The target was a glycosyltransferase 2-like domain-containing protein from Cyanophyceae.

Target sequence: MTRSTATPTISVIIPVYNGGEAFRRCLSSLAKASPQPLEVIVVADGDTDGSGQFAQDFGAKVIQVPTSGGPAKARNLGAKAASGDILFFVDADVEVHDKGLAEK

Starting minibinder sequence: GSYTVYFDDDLLEVAAAVLRKIKEDGDELDFDDLEEFLKEQDLFEDADISAEESEEFPGRVLAVDYEGRRIYFMFYPDDGKVALYLA

The predicted pose of the binder on its target:
């Protein structure tokens, strides 16, 4: 029996298909996120604009899908690879910031 | 325009409570039990919560309308995990 008294770990999962500049801002925001996730998993769903390579350069765990299957399938692939206790699905065009700022 | 999503400490605390529930109750816990548990959390006292079949995620999801945002909870009790999606 596993009892957790520690803070749960977080895996951020981002499906991306040709995410462009919005995806670059998304990843850059994660570098400053608090709490820091255990891992960031990017599922490059058949992209042709270098989004997968950009994610790899940022240190994310990248899953390449050779033929796009859509975001639902990409999210499921990321979830299967995740090691965190909490899976946090983030769309590729969203910026992630610290708690509290959204309430204002 | 860009849209901002936060690691909300209150949401993470609810997710942690769900994880403890999954670990404590084990294989006997089902989706309806987790739905009831989530509805009992103080954070969601004024939230609208409904179970939905999802096209974006496998299986059923719990849709929470909270503070003008839609939050989806997905439960993976066999893996000891919980998932959140903030639109």
């Amino acid at each position: 029996m596993t009892r957790s008294t520690a803070t749960p770990t977080i895996s951020v999962i981002i499906p991306v298909y040709n995410g462009g500049e919005a995806f670059r801002r998304c990843l850059s925001s994660l570098a400053k996120a608090s709490p820091q996730p255990l891992e960031v998993i990017v599922v490059a769903d058949g992209d042709t604009d270098g989004s997968g390579q950009f994610a790899q350069d940022f240190g994310a765990k990248v899953i390449q899908v050779p033929t796009s299957g859509g975001p639902a399938k990409a999210r499921n692939l990321g979830a299967k690879a995740a090691s965190g206790d909490i899976l946090f699905f983030v769309d590729a065009d969203v910026e992630v910031h610290d708690k509290g700022l959204a309430e204002k | 325009g860009s849209y901002t999503v936060y690691f909300d400490d209150d949401l993470l605390e609810v997710a942690a409570a769900v994880l403890r529930k999954i670990k404590e109750d084990g294989d006997e816990l089902d989706f309806d039990d987790l739905e009831e548990f989530l509805k009992e959390q103080d954070l969601f006292e004024d939230a609208d919560i409904s179970a939905e079949e999802s096209e974006e995620f496998p299986g059923r999801v719990l849709a929470v309308d909270y503070e003008g945002r839609r939050i989806y909870f997905m439960f993976y009790p066999d893996d000891g995990k919980v998932a959140l999606y903030l639109a």

Nothing here was measured experimentally: all structures and effects on binding were computational predictions.

## Round 1: Y6W and E55Q

The predicted affinity of the Y6W, E55Q variant came out even with that of the starting design, the first baseline. In a binder loop, Tyr6 had rested against target His97, Asp98 and Ala102. The larger tryptophan lay among target Ile10, Val12, Ala33, Pro37, Phe88 and Val96, and hydrogen-bonded to the backbone at Pro35 and His97. Binder position 55 only grazed target Ala72, before and after. An indole suits such nonpolar surroundings, but it may simply have traded one set of contacts for another. Neither mutation was kept.

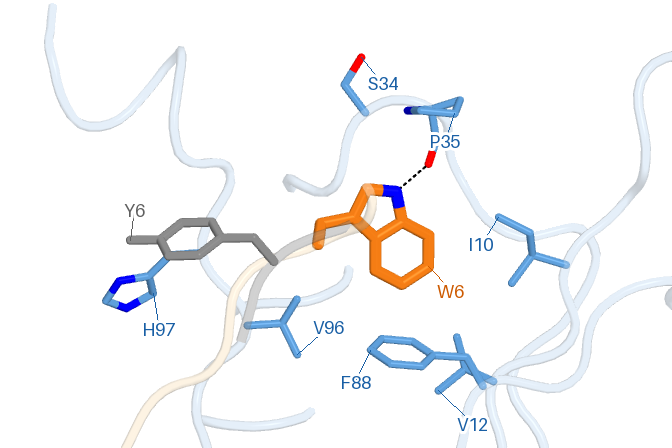
Y6W near target Ile10, Pro35, Phe88, Val96 and His97, with the old side chain in gray, the new one in orange and target residues in blue. Here and below, any dashes link polar atoms that lie close in one sampled model; the text counts only contacts that most of the models share.

## Round 2: V82W and Y85K

In the V82W, Y85K variant, predicted recognition of the target was poorer than in the baseline. Both positions lay on the binder's fourth strand, which paired with a target strand. Trp82 kept the backbone hydrogen bond to target Leu87 but lost the one to Asp85. Tyr85 had packed against target Phe89 and hydrogen-bonded to Asp91; lysine still touched Phe89 and formed a salt bridge with Asp91, but brought its positive charge close to target Arg75. Frayed pairing or repulsion could have been responsible, and the pair was dropped.

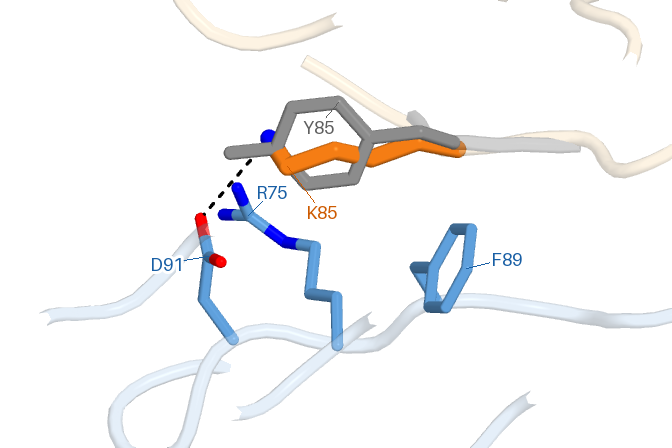
Y85K with target Arg75, Phe89 and Asp91.

## Round 3: L19E

Once L19E was in the sequence, predicted affinity was essentially unchanged. Leu19, on the binder's first helix, had touched target Pro8, Asp85 and Ile86. Glutamate kept only Asp85, a neighbor of like charge. Elsewhere, binder Glu56 lost its salt bridge with target Arg75, while binder Tyr76 reached target Ala79. The contacts did not explain why such unfavorable chemistry was tolerated. Leucine stayed.

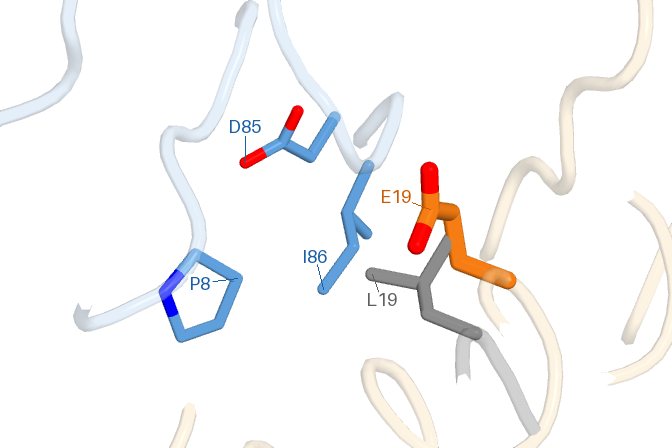
L19E with target Pro8, Asp85 and Ile86.

## Round 4: L12V

Set against the baseline, the L12V variant came out level in computed affinity. Leu12, on the same binder helix, had packed against target Ile10 and Pro35, whereas the shorter valine only brushed Pro8, Ile10 and Ile86. Leucine's packing apparently contributed little, or was offset by new contacts between binder Tyr76 and target Ala79 and Phe89. The baseline stood.

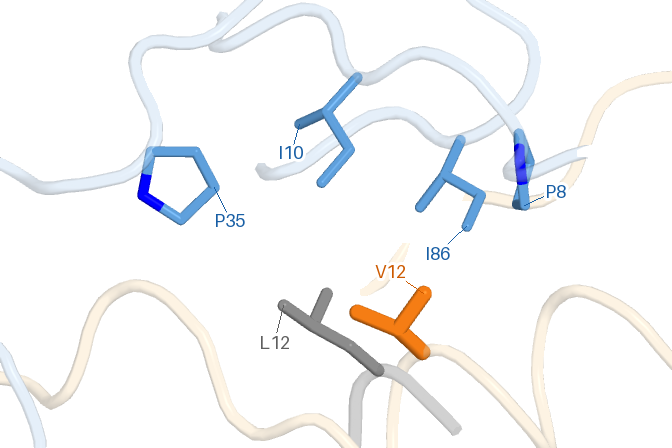
L12V with target Pro8, Ile10, Pro35 and Ile86.

## Round 5: S2M and A83G

With S2M and A83G, modelled recognition of the target improved over the baseline. Near the binder's N-terminus, Ser2 had scarcely reached target Glu95. Methionine, longer and nonpolar, packed against target Val94 and made a backbone hydrogen bond with Glu95.

On the fourth strand, glycine gave up most of Ala83's contact with target Leu87 and Phe89. Its neighbors gained, however: binder Lys81 hydrogen-bonded to the backbone of target Ser83 and touched Asp85, and binder Val82 met target Ile86. A better-anchored terminus or a closer-fitting strand could each have helped, so neither mutation could claim the credit alone. Both entered the new baseline.

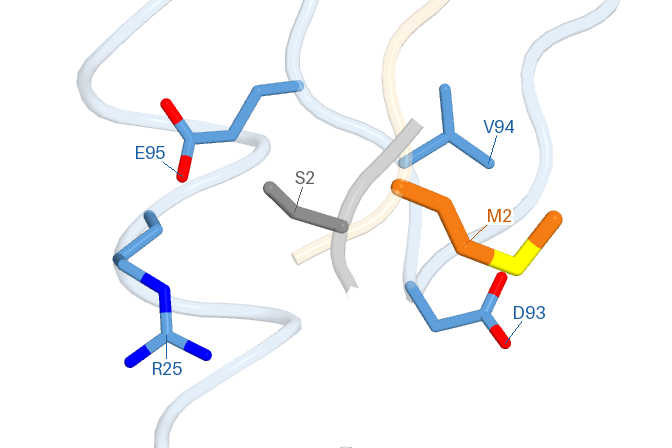
S2M with target Arg25, Asp93, Val94 and Glu95.

## Round 6: Y3R

With Y3R in place, expected affinity stayed about the same. Binder Tyr3 had lain against target Glu95 and His97. Arginine formed a salt bridge with target Asp91, packed against Val94 and bonded to the Glu95 backbone. Binder Met2 gained target Ala22, Arg25 and Asp93, but it and binder Thr4 lost their backbone bonds to Glu95. The terminal loop seemed to have slid along the target, exchanging contacts without a net gain. Y3R was not retained.

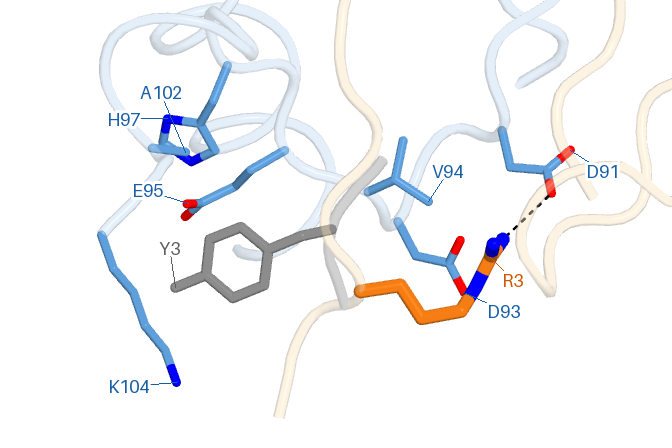
Y3R with target Asp91, Val94, Glu95 and His97.

## Round 7: A15K

The predicted affinity of the A15K variant fell far behind the baseline's. Ala15, on the binder's first helix, had sat against target Ile86, and lysine still did. However, binder Phe7 lost its contact with Ile86, and binder Thr4 lost target Val94 and Val96. A long, charged side chain was probably hard to accommodate where a methyl group had met a nonpolar surface, although the contact changes were modest for so large a drop. Alanine remained.

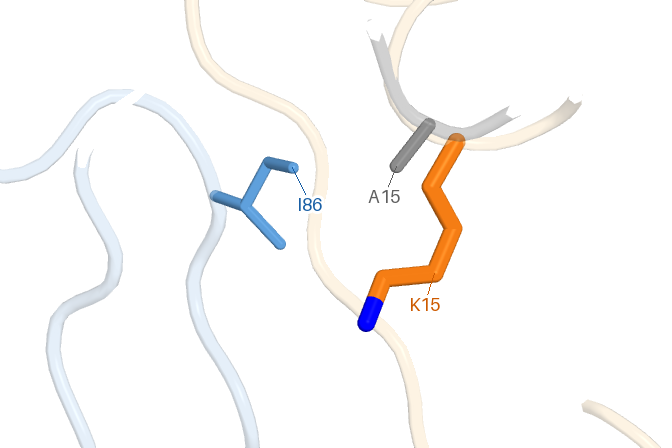
A15K beside target Ile86.

## Round 8: Y3R and T4R

In the Y3R, T4R variant, predicted recognition roughly equaled that of the baseline. Binder Arg3 again left the tyrosine's site for target Asp91, Val94 and the Glu95 backbone. Binder Thr4 had packed against target Val94 and Val96, with backbone bonds to Glu95 and His97; Arg4 merely leaned on His97. Since Y3R alone had also been neutral, the second arginine appeared to matter little in this adaptable loop. Neither was carried forward.

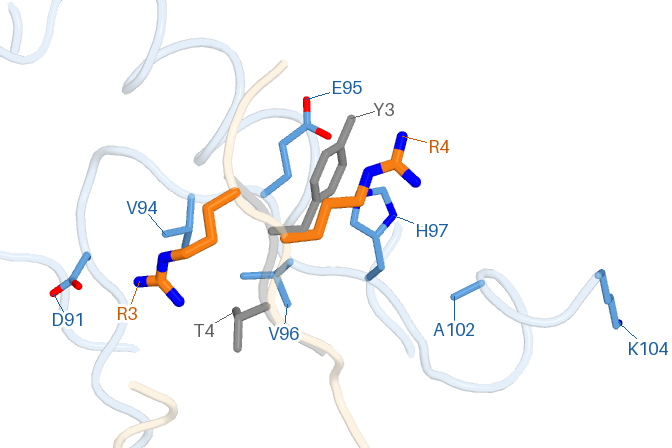
Y3R and T4R with target Asp91, Val94, Glu95, Val96 and His97.

## Round 9: L12M

Introducing L12M left computed affinity about where it had been. In this baseline, binder Leu12 packed only against target Pro35. Flexible methionine instead reached target Pro8, Ile10 and Ile86, a good chemical match. Taken with the valine result, this suggested that swapping among these nonpolar side chains made little difference. Leucine was left in place.

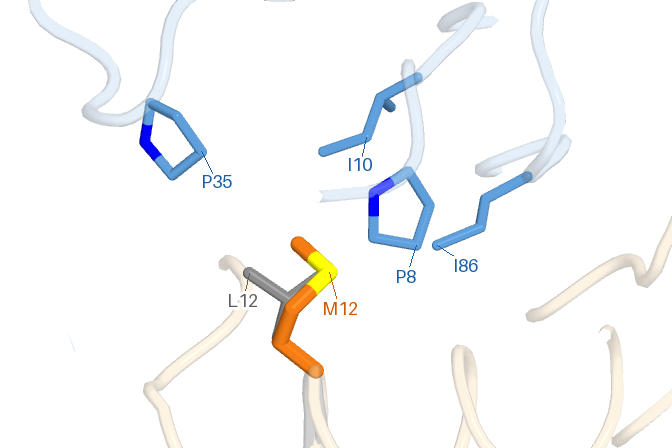
L12M with target Pro8, Ile10, Pro35 and Ile86.

## Round 10: L84I and L86M

The L84I, L86M variant came out even with the baseline in predicted affinity. On the binder's fourth strand, Ile84 preserved leucine's backbone bonds to target Leu87 and Phe89 and added packing against Ile86 and Phe88. Binder Met86 touched target Phe88, as leucine had. Branching at the beta carbon makes isoleucine well suited to strands, but these conservative changes seemed only to maintain an existing fit. Neither was adopted.

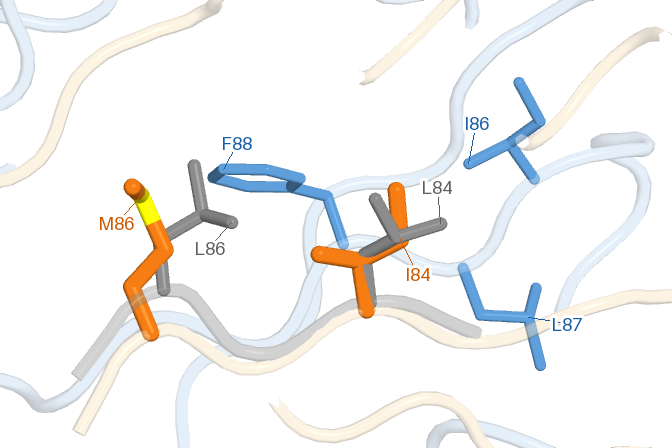
L84I and L86M with target Ile86, Leu87 and Phe88.

## Round 11: E56F

In the E56F variant, modelled recognition matched the baseline's. Glu56, in a binder loop, had formed a salt bridge with target Arg75. Phenylalanine could not, though a backbone hydrogen bond to Arg75 appeared. The salt bridge may have been worth little, as is common where water competes for charged groups. The mutation was set aside.

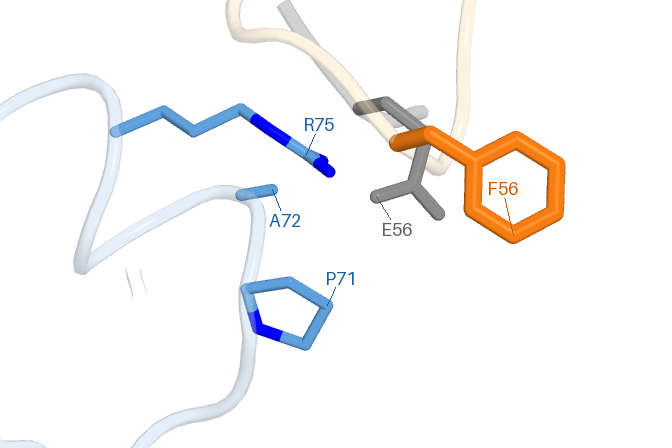
E56F with target Pro71, Ala72 and Arg75.

## Round 12: E56M

Once E56M was introduced, predicted affinity was much the same. Methionine likewise replaced the salt bridge with a hydrogen bond from the binder's backbone to target Arg75. Such a bond needs no particular side chain, which might explain why a flexible chain and a rigid ring fared alike. Glutamate was retained.

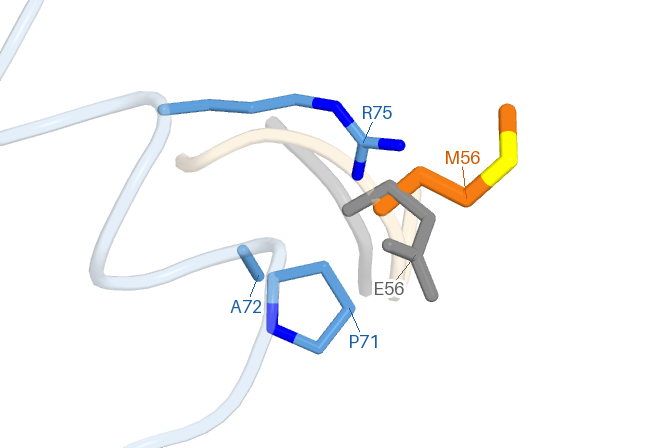
E56M with target Pro71, Ala72 and Arg75.

## Round 13: E56I

Against the baseline, the expected affinity of the E56I variant was about even. Isoleucine also exchanged the salt bridge for the backbone bond, and additionally packed against target Arg75. With charged, aromatic and aliphatic residues all comparable, binder position 56 appeared permissive. The baseline did not change.

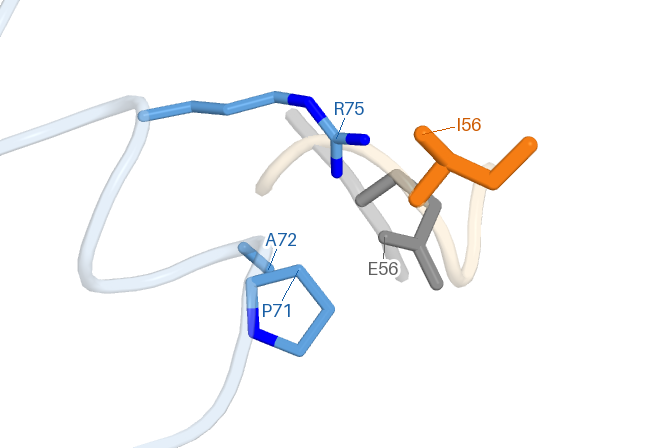
E56I with target Pro71, Ala72 and Arg75.

## Round 14: Y3K and L84I

With Y3K and L84I, predicted recognition was on a par with the baseline. Binder Lys3 gave up the tyrosine's packing for contact with target Val94 and a backbone bond to Glu95. The loop rearranged much as with arginine, though without the salt bridge. Binder Ile84 again kept the strand pairing and added target Ile86 and Phe88. Extra contacts did not amount to a predicted gain, and both mutations were discarded.

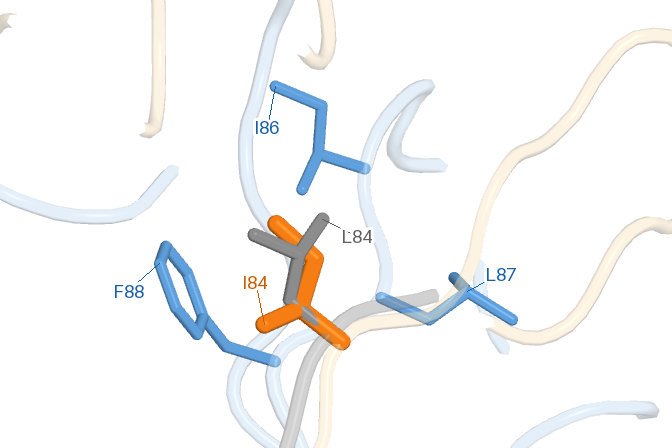
L84I with target Ile86, Leu87 and Phe88.

## Round 15: L12D and V82P

Once L12D and V82P were in the sequence, predicted affinity was far lower. The binder could not be placed reliably, so no new contacts could be read. Binder Leu12 had touched target Pro35, and aspartate would have put a charge beside a nonpolar patch. Binder Val82 had packed against target Ile86 and made backbone bonds with Asp85 and Leu87; proline lacks the amide hydrogen used in strand pairing. Either change, or both, might have disrupted the interface, and neither was kept.

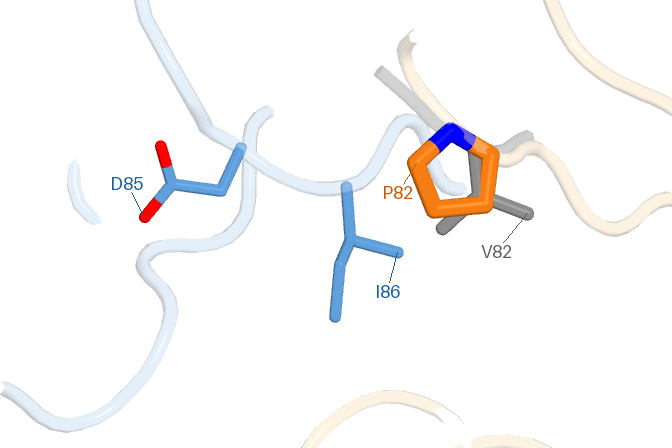
V82P with target Asp85 and Ile86.

## Round 16: M2I and Y76L

The computed affinity of the M2I, Y76L variant came out behind that of the baseline. Binder Ile2 kept methionine's contact with target Val94 and its backbone bond to Glu95. On the binder's third strand, Leu76 touched target Leu87, as tyrosine had. Both replacements had less reach, but the contacts neither accounted for the decline nor pointed to one mutation. Met2 and Tyr76 stayed.

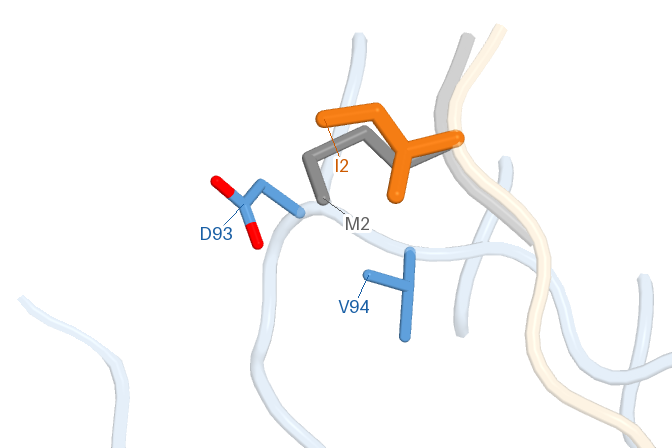
M2I with target Asp93 and Val94.

## Round 17: L12Y

In the L12Y variant, predicted recognition of the target improved over the baseline. Where binder Leu12 had touched only target Pro35, tyrosine packed against Pro8, Ile10 and Ile86 and hydrogen-bonded to the Pro8 backbone. The terminal loop also shifted, with binder Tyr3 taking over Met2's backbone bond to target Glu95. Methionine had reached the same nonpolar patch without benefit, so the gain plausibly came from tyrosine's hydrogen bond, its rigid ring, or both. L12Y was carried forward.

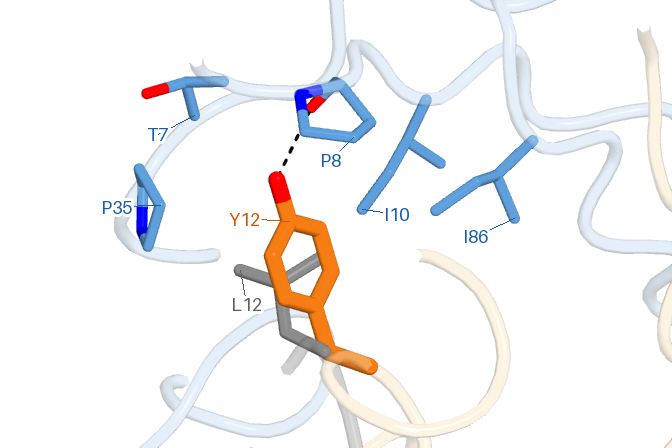
L12Y with target Thr7, Pro8, Ile10, Pro35 and Ile86.

## The design and its target

The best design overall combined S2M, L12Y and A83G. It was predicted to bind better than the starting design, with a confidently modelled interface.

Final sequence: GMYTVYFDDDLYEVAAAVLRKIKEDGDELDFDDLEEFLKEQDLFEDADISAEESEEFPGRVLAVDYEGRRIYFMFYPDDGKVGLYLA

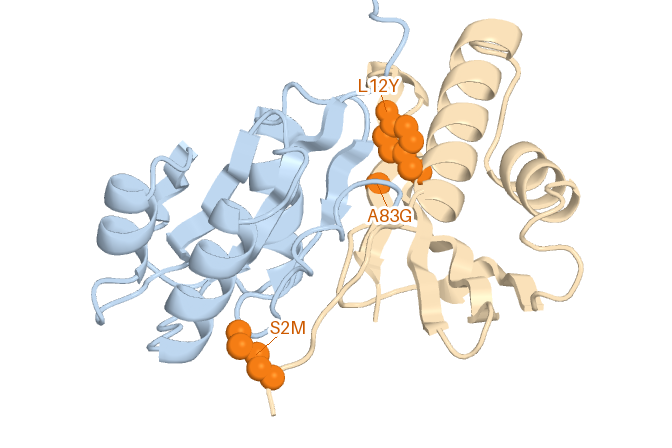
The final complex, with the target in pale blue, the binder in pale orange and side chains that differ from the start as orange spheres.

The predictions favored a binder that paired backbone to backbone with the target, using Val82 and Leu84 against target Asp85, Leu87 and Phe89, and Tyr3 and Val5 against target Glu95 and His97. Nonpolar side chains covered the adjoining surface: binder Phe7 met target Ile10, Ile86 and Phe88, while binder Phe57, Met74 and Tyr85 gathered around target Phe89.

On the binder's helix, the predictions preferred tyrosine at position 12, offering both packing and a hydrogen bond, and small alanine over lysine at 15. Met2 and Gly83 were favored as a pair, while binder positions 3, 4, 19 and 56 tolerated the substitutions tried without gaining from them.

The clearest single change to avoid was lysine at binder position 15, against target Ile86. With blame unresolved within each pair, the predictions also disfavored Asp12 with Pro82, Trp82 with Lys85, and Ile2 with Leu76. Overall, they favored intact strand pairing and close, uncharged packing around target Pro8, Ile10 and Ile86.